Substitutions in a minibinder against a bacterial winged helix-turn-helix transcriptional regulator

Target, a bacterial winged helix-turn-helix transcriptional regulator: MATKRGNTRAVSAGGKRAKRVAERATSDSGSYETRLEAAKQASLGQLLFKCSRLFNEQALRLASQRWGVPVRMAHTTLFPHIDLEGTRLTTLADRVGVSKQAVGQLVDDLVDFDLVERVPDPSDGRAQLVRFTERGRRGLLEGLEVLEELRGDLGRRLGNEQILRDLLTSLQSLLGALEARAEVTDP

Starting binder: SHKERTLERIEVLRFHLAQASNSDDLKDVASFAIVEIELAIGDLPPEDQREAEDQVEELRDILDELDEDDPDVERLARRVHRILVEFERQVQ

Predicted complex (target, then binder):
């Protein structure tokens, strides 16, 4: 069993912002600051936000070494939205949440990297499809290998592979719950 | 609209910025701010695109400063806040 309590360095070296908030919220600023930091460390939203950054940055660093091109995090936001047979540029822009022009600039970088290509849409010659090149398809597989390597490395750092398996199961359940609520409450 | 979705994502970052209390918290916000700016930069007029590129470089400098010994987290948080507010204005 890992020493889970061993490094509980309080996040007391925190910013003056948190200290000011604590002082305004209570007359017992020391106890308030301690309680606030403990609540943040237990916050699902904060943990998801922080873990997402750290995991994705480590994954991108490893993947960029395999790809040999300077892919940025903004580029990787497009990958889940590009269908195997290609995705219309307007649809890709909608899925990502920016304009066609903005996603077009990111796509241009990926074309320069030889990871994607623009092709005419056979069903509408005025439209373009964005799809992965053969190099880009190999890059997706390399990216999956990187993710598996990072998962294994995290398992070793945690000292227990079961922790990661349980986390994956819980995250899948959480995702399902979040998607179901959105469908019900957003007519 | 694309603008509304970009503004919503910026608002999420401002929510996390308001809760930031240490270097690690602020690094999270600054790192995602870089992603949001680079994702939407093509929506800006050319002179604003150059300003946004400078904002990204400032965020990278902030990330470097946060890795130094005893960084001034409050001052750096104010710089991140000004960048987010200005980028939000540029998107509107």
């Amino acid at each position: 069993m890992a020493t889970k309590r061993g490094n509980t360095r309080a996040v007391s070296a925190g910013g003056k912002r948190a200290k000011r908030v604590a002082e305004r919220a209570t007359s017992d600023s020391g106890s308030y600051e301690t309680r606030l930091e403990a609540a943040k460390q237990a916050s699902l939203g904060q943990l998801l936000f922080k873990c997402s950054r750290l995991f994705n940055e480590q994954a991108l660093r490893l993947a960029s070494q395999r790809w040999g091109v300077p892919v940025r995090m903004a580029h990787t936001t497009l990958f889940p939205h590009i269908d195997l047979e290609g995705t219309r540029l307007t649809t890709l822009a909608d899925r990502v949440g920016v304009s066609k022009q903005a996603v077009g600039q990111l796509v241009d970088d990926l074309v320069d990297f030889d990871l994607v290509e623009r092709v005419p849409d056979p069903s509408d010659g005025r439209a373009q499809l964005v799809r992965f090149t053969e190099r880009g398809r190999r890059g997706l597989l390399e990216g999956l290998e990187v993710l598996e390597e990072l998962r294994g490395d995290l398992g070793r750092r945690l000292g227990n592979e079961q922790i990661l398996r349980d986390l994956l199961t819980s995250l899948q359940s959480l995702l399902g719950a979040l998607e179901a609520r959105a469908e019900v409450t957003d007519p | 609209s694309h603008k509304e979705r970009t503004l919503e994502r910026i608002e999420v970052l401002r929510f996390h910025l308001a809760q930031a209390s240490n270097s690690d918290d602020l690094k999270d916000v600054a790192s995602f701010a870089i992603v949001e700016i680079e994702l939407a930069i093509g929506d800006l007029p050319p002179e604003d695109q150059r300003e946004a590129e400078d904002q990204v470089e400032e965020l990278r400098d902030i990330l470097d400063e946060l890795d130094e010994d005893d960084p001034d987290v409050e001052r750096l948080a104010r710089r991140v806040h000004r960048i987010l507010v200005e980028f939000e204005r540029q998107v509107q």

All structures and binding effects were predicted computationally, and none was measured.

Trial 1. The starting binder, the initial reference, received His16Tyr, Gln19Phe, Ser21Thr and Asp43Ala. Hydrogen bonds had linked His16 to target Gln46, Gln19 to target Lys40 and Gln46, Ser21 to target Glu37 and Lys40, and Asp43 to target Ser99. Introducing these substitutions increased predicted affinity, and the variant became the reference. Tyr16 hydrogen-bonded to the target Gly45 backbone and lay against target Gly45, Gln46 and Phe49. This fit may have outweighed the bonds lost to target Gln46 and Ser99, although no substitution was tested alone.

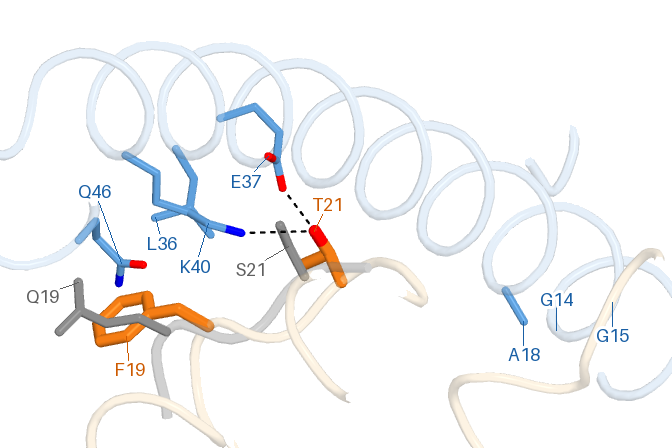
Ser21Thr and Gln19Phe (old side chains gray, new orange) with target residues in blue, including Glu37, Lys40 and Gln46. These views use one predicted model apiece and draw its polar contacts as dashes; the text follows the consensus of the predictions, so the two can differ.

Trial 2. Tyr16His and Ala43Pro replaced the tyrosine bonded to target Gly45 and an alanine that grazed target Ser99, Gln101 and Ala102. The variant was predicted to bind far less tightly than the reference and was discarded. His16 bonded to target Gln46 instead of Gly45, while Pro43 pressed more closely on the alanine's partners. Losing the tyrosine, straining helix 2 with proline, or both could have been responsible.

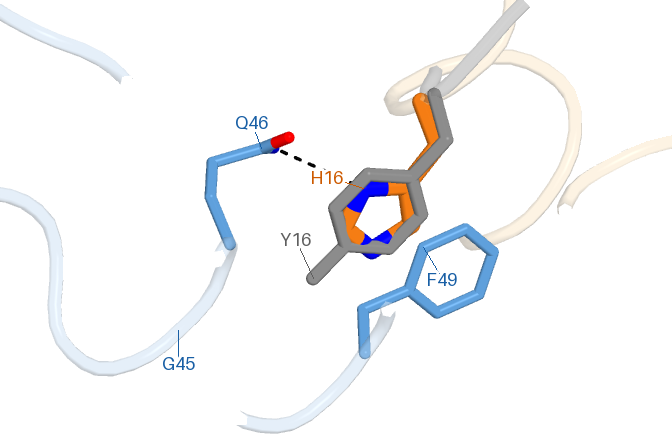
Tyr16His with target Gly45, Gln46 and Phe49.

Trial 3. Arg60Glu and Glu88Met changed a helix 3 arginine close to target Arg72 and a helix 4 residue without stable target contact. The predicted consequence was stronger binding, and the variant became the reference. The binder shifted, and Glu60 formed a salt bridge with target Arg72, while Met88 stayed off the interface. Turning charge repulsion into attraction was the likeliest explanation.

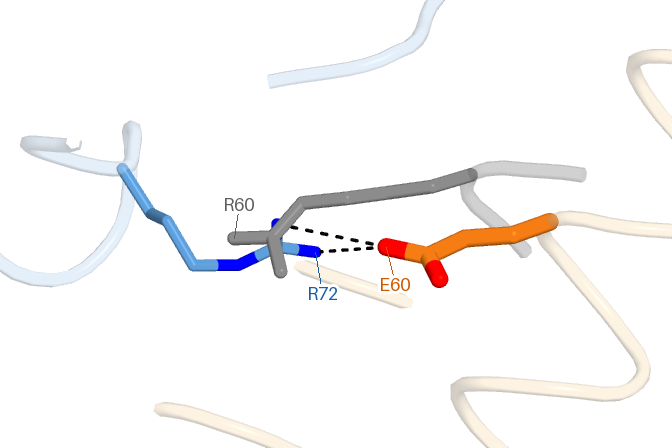
Arg60Glu with target Arg72.

Trial 4. Leu17Gln, Asp24Asn, Asp67Glu and Glu74Met were combined. Only Asp24 had reached the target, brushing its Lys50 and Arg53. The set appeared detrimental to modelled binding and was dropped. Asn24 kept those marginal contacts, and binder His2 and Phe19 even gained interactions, so the contacts did not explain the decline.

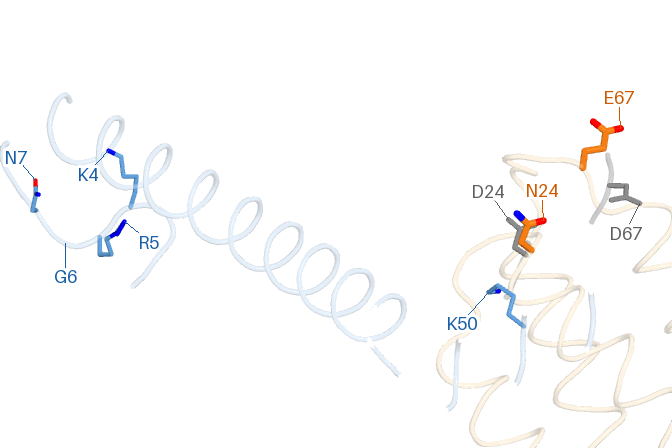
Asp24Asn and Asp67Glu with target Lys4, Arg5 and Lys50.

Trial 5. The substitutions were Arg9His, Phe19Lys, Lys27Tyr and Leu63Asn. Arg9 had grazed target Gly97 and Val98, Lys27 had grazed target Arg53, and the Phe19 backbone had bonded to target Lys40; Leu63 had no stable target partner. As a result of the changes, predicted affinity decreased, and the reference was kept. His9 lost contact, Lys19 retained the backbone bond, and Tyr27 rested on target Arg53. Shortening residue 9 or placing positive charge near target Lys40 may have contributed.

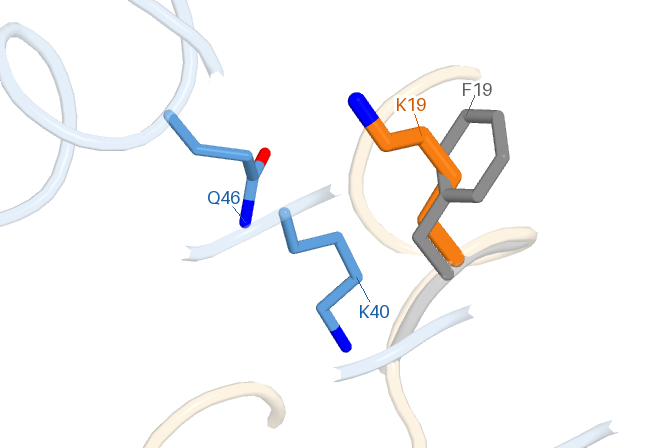
Phe19Lys with target Lys40 and Gln46, the old binder superimposed on the new pose.

Trial 6. Phe32Arg and Ala43Asn replaced a ring seated against target Phe49, Ser52 and Arg53 and the alanine near target Ser99. The computed verdict was severe impairment, and neither was retained. Asn43 bonded to target Ser99, but Arg32 kept only target Phe49, and binder Leu39 left target Thr77. A positive side chain probably suited this aromatic and basic patch poorly.

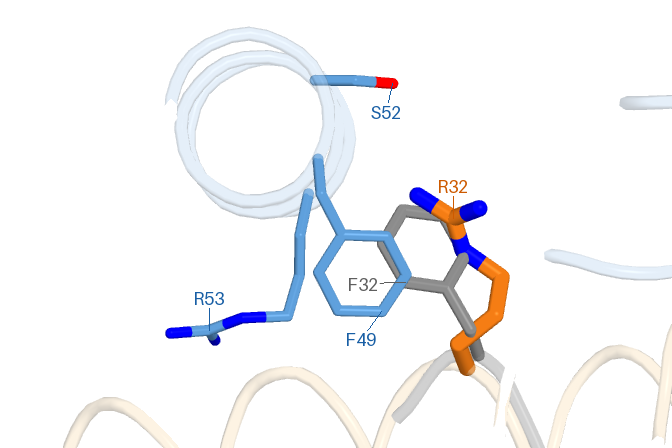
Phe32Arg with target Phe49, Ser52 and Arg53.

Trial 7. Asn22Gln, Asp25Leu, Glu38Ala and Leu39Phe were made together. Asn22 had skimmed target Glu37, Asp25 had formed salt bridges with target Lys40 and Lys50, Glu38 had paired with target Arg72, and Leu39 had contacted target Ala74 and Thr77. Introducing them sharply decreased predicted affinity, and the reference stood. No reliable binding arrangement emerged, so new contacts could not be assigned. Removing the salt-bridging carboxylates was a plausible cause, as was crowding by Phe39.

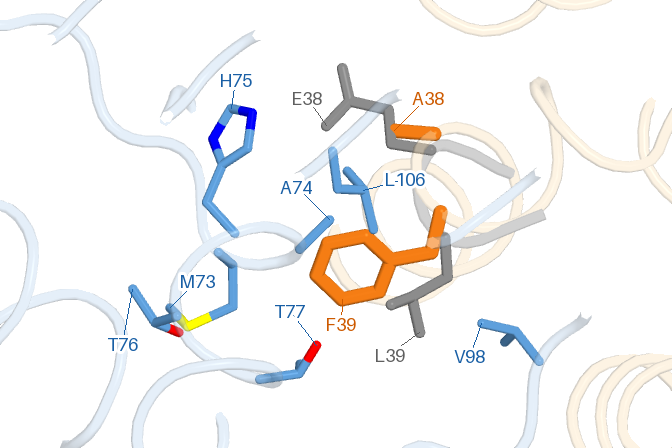
Leu39Phe and Glu38Ala, overlaid on the earlier design's pose, with target Met73, Ala74, Thr77 and Val98.

Trial 8. His2Thr, Tyr16Ser, Leu17Val and Asp28Val were combined. His2 and Tyr16 had bonded to the target backbone at Val98 and Gly45, respectively, and Asp28 had formed salt bridges with target Lys50 and Arg53; Leu17 lay outside the interface. This variant was expected to bind much less tightly and was set aside. Thr2 and Val28 still touched the target but lacked those polar interactions, and Ser16 had no steady contact. Together, these losses probably accounted for the decline.

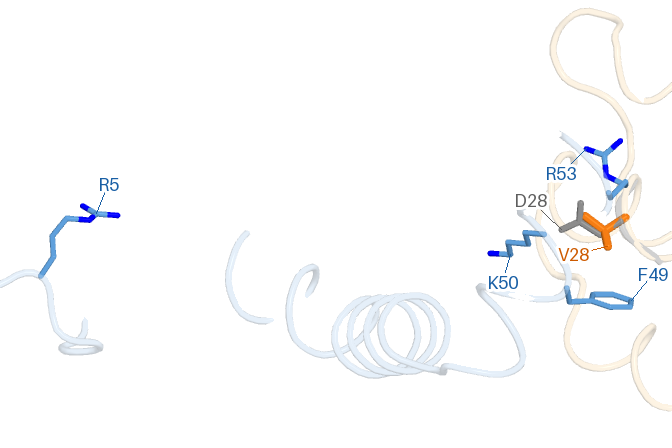
Asp28Val with target Phe49, Lys50 and Arg53.

Trial 9. His2Tyr, Phe19Leu, Glu38Asp and Glu74Gln were tested. His2 had engaged target Val98 and Ser99, Phe19 target Lys40, and Glu38 target Arg72; Glu74 had no lasting target contact. The predicted consequence was roughly preserved binding, leaving the reference in place. Tyr2 bonded to target Asp94, Leu19 kept the backbone bond to target Lys40, and Asp38 still paired with target Arg72. Retaining the acidic charge and the backbone bond may have made the set tolerable.

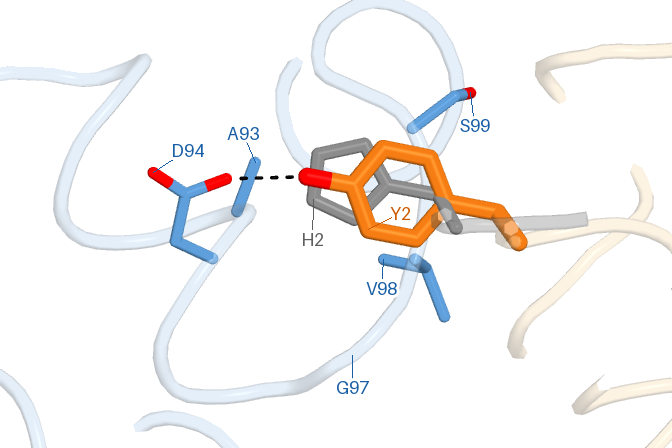
His2Tyr with target Asp94, Gly97, Val98 and Ser99.

Trial 10. The substitutions were Arg9Gln, Asn22Gln, Asp28Trp and Val35Phe. Arg9 and Asn22 had touched the target only lightly, whereas Asp28 had bridged target Lys50 and Arg53, and Val35 had rested on target Met73. The set appeared highly detrimental to predicted binding and was rejected. The binder could not be placed with confidence. A bulky indole replacing the charge at position 28 was a likely contributor, consistent with trial 8.

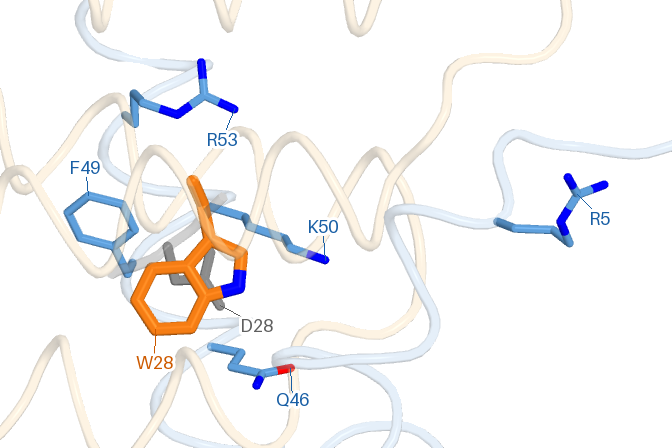
Asp28Trp with target Gln46, Phe49, Lys50 and Arg53.

Trial 11. Glu8Gln and Val35Met changed a residue outside the interface and the valine against target Met73. Predicted affinity held at about the same level, and the reference was retained. Met35 also reached target Ala74, while binder Glu38 lost its packing against target Arg72 but kept the salt bridge. The gain and loss may have cancelled.

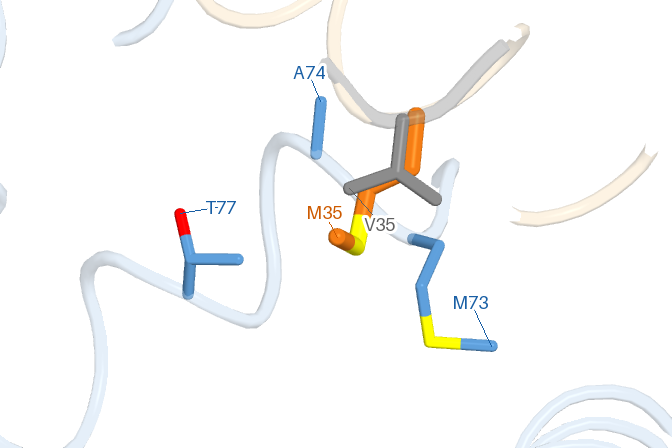
Val35Met with target Met73, Ala74 and Thr77.

Trial 12. Lys27Gln and Glu60Ile replaced a lysine that brushed target Arg53 and the glutamate paired with target Arg72. The computed verdict was impairment, and both were dropped. Gln27 behaved much like the lysine, but Ile60 made only glancing contact with target Arg72. The missing salt bridge was the probable cause, in agreement with trial 3.

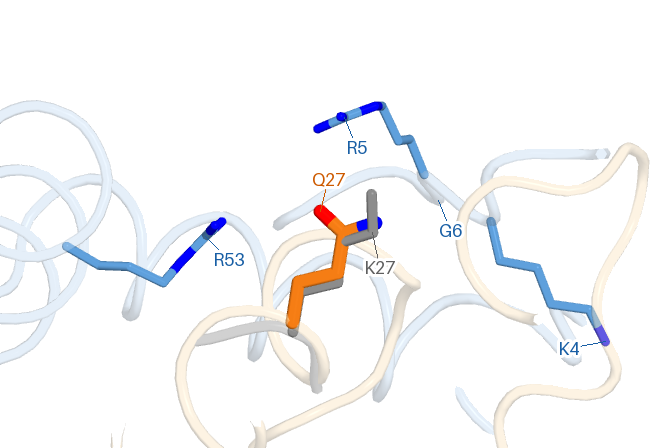
Lys27Gln with target Lys4, Arg5 and Arg53.

Trial 13. Asp25Glu, Lys27Trp, Phe32Trp and Ile41Asn were combined. Asp25 had bridged target Lys40 and Lys50, and Phe32 had covered target Phe49, Ser52 and Arg53; Lys27 and Ile41 had grazed target Arg53 and Gln105, respectively. Introducing the set greatly decreased modelled affinity, and it was not kept. Trp27 lay against target Arg53 and Glu57, but Glu25 lost target Lys50, Trp32 kept only target Phe49, and binder Leu13, Asp28 and Ser31 each lost packing. The larger side chains may have pushed the central interface out of register.

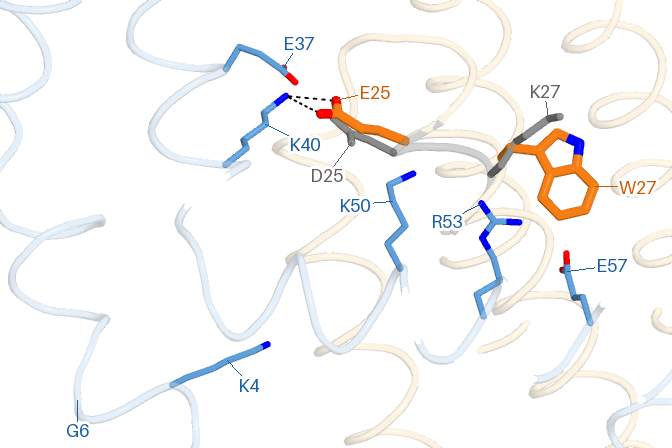
Asp25Glu and Lys27Trp with target Glu37, Lys40, Lys50, Arg53 and Glu57.

Trial 14. Arg9Glu, Leu17Val, Asn22Gln and Ala43Gly affected peripheral sites. Arg9 had lightly touched target Gly97 and Val98, Asn22 target Glu37, and Ala43 the region around target Ser99; Leu17 had no steady target contact. As a result of these changes, predicted affinity fell, and the reference remained. Gln22 bonded to target Glu37, but Glu9 disengaged and binder Tyr16 lost its hold on target Gly45 as the binder shifted. That indirect loss may have outweighed the new bond.

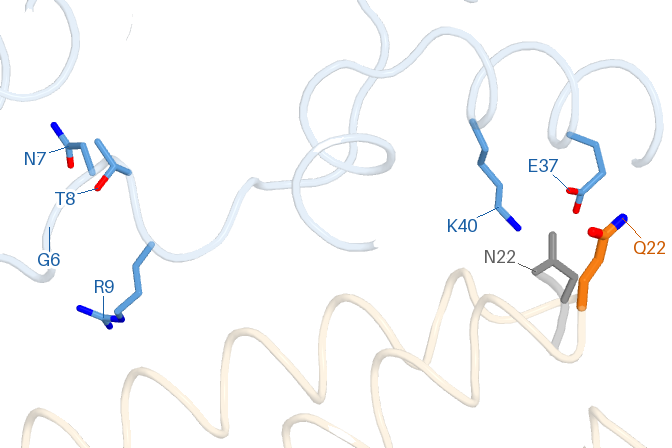
Asn22Gln with target Glu37 and Lys40.

Trial 15. Lys27Arg, Phe32Gln, Val35Phe and Asp67Glu were tested. Lys27 had skimmed target Arg53, Phe32 had contacted target Phe49, Ser52 and Arg53, and Val35 target Met73; Asp67 lay off the interface. The variant was predicted to bind about as tightly as the reference and was not adopted. Gln32 kept only target Phe49, whereas Phe35 spread across target Met73, Ala74 and Thr77, and binder Ser31 bonded to target Arg53. These gains possibly offset the loss of the ring at position 32.

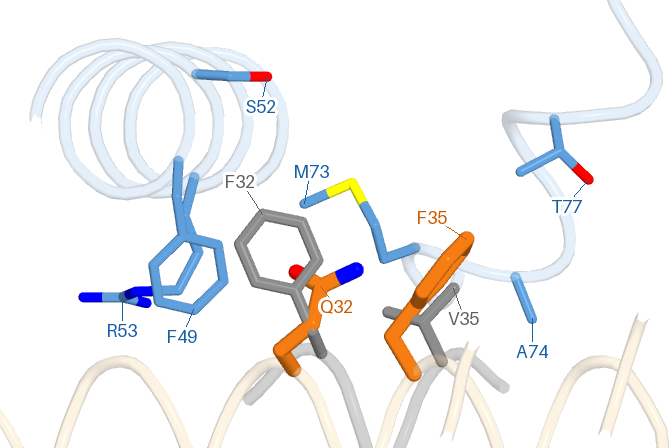
Val35Phe and Phe32Gln with target Phe49, Arg53, Met73, Ala74 and Thr77.

Trial 16. Asp25Trp and Glu74Asn replaced the aspartate bridging target Lys40 and Lys50 and a residue without stable target contact. The predicted consequence was much weaker binding, and the pair was discarded. Trp25 bonded to target Glu37 and lay against target Lys40, Gln46 and Lys50, while binder Thr21 and Leu39 lost earlier partners. Added packing apparently could not replace the salt bridges.

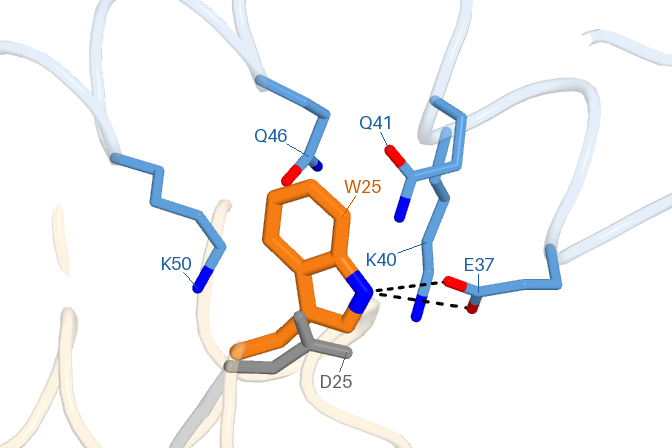
Asp25Trp with target Glu37, Lys40, Gln46 and Lys50.

Trial 17. Ser1Gly, Val35Met, Glu36Tyr and Ile41Lys were combined. Val35 had contacted target Met73 and Ile41 had grazed target Gln105, while Ser1 and Glu36 had no steady target partners. The set appeared beneficial to predicted binding, and the variant became the reference. Met35 covered target Met73, Ala74 and Thr77, and the other new residues made no lasting contact. In the shifted complex, binder Leu39 moved onto target Val96 and Val98, and binder Arg9 bonded to the target Val96 backbone. Because Val35Met had brought no clear gain in trial 11, the benefit probably depended on the accompanying substitutions.

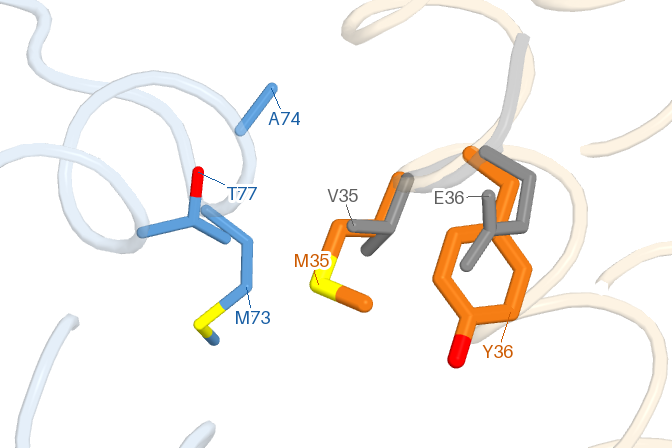
Val35Met and Glu36Tyr with target Met73, Ala74 and Thr77.

The best design carried the substitutions of trials 1, 3 and 17. Its interface was modelled with confidence, and it was predicted to bind far better than the starting binder.

Final binder: GHKERTLERIEVLRFYLAFATNSDDLKDVASFAIMYIELAKGALPPEDQREAEDQVEELEDILDELDEDDPDVERLARRVHRILVEFMRQVQ

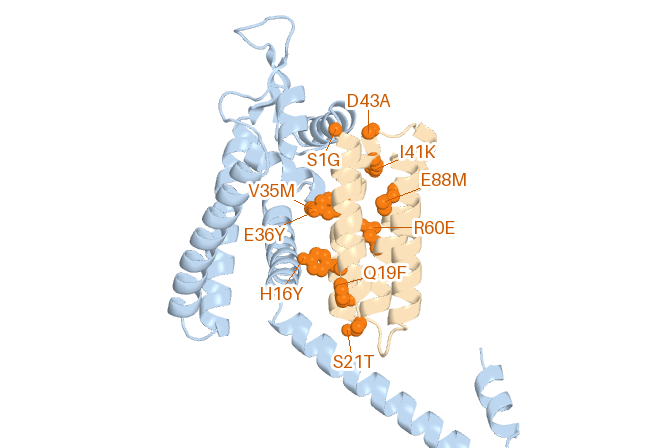
The final complex, with the target pale blue, the binder pale orange and side chains differing from the start as orange spheres.

The predictions favored acidic binder side chains facing the target's basic residues: Asp25 against target Lys40 and Lys50, Asp28 against target Lys50 and Arg53, and Glu60 and an acid at position 38 against target Arg72. They also favored enclosing target Phe49 with binder Leu13, Tyr16, Val29 and Phe32, with the tyrosine bonded to the target Gly45 backbone. Hydrophobic residues suited binder position 35, against target Met73, Ala74 and Thr77, and position 39, where leucine met target Val96 and Val98. Binder His2, Arg5 and Arg9 added hydrogen bonds to the target backbone between Asp94 and Val98.

Because substitutions were always grouped, preferences at single positions remained inferences. Within that limit, the predictions argued against removing the binder's salt-bridging acids, enlarging Asp25, shrinking Tyr16, replacing Arg9, or placing arginine or tryptophan at position 32 or proline at position 43.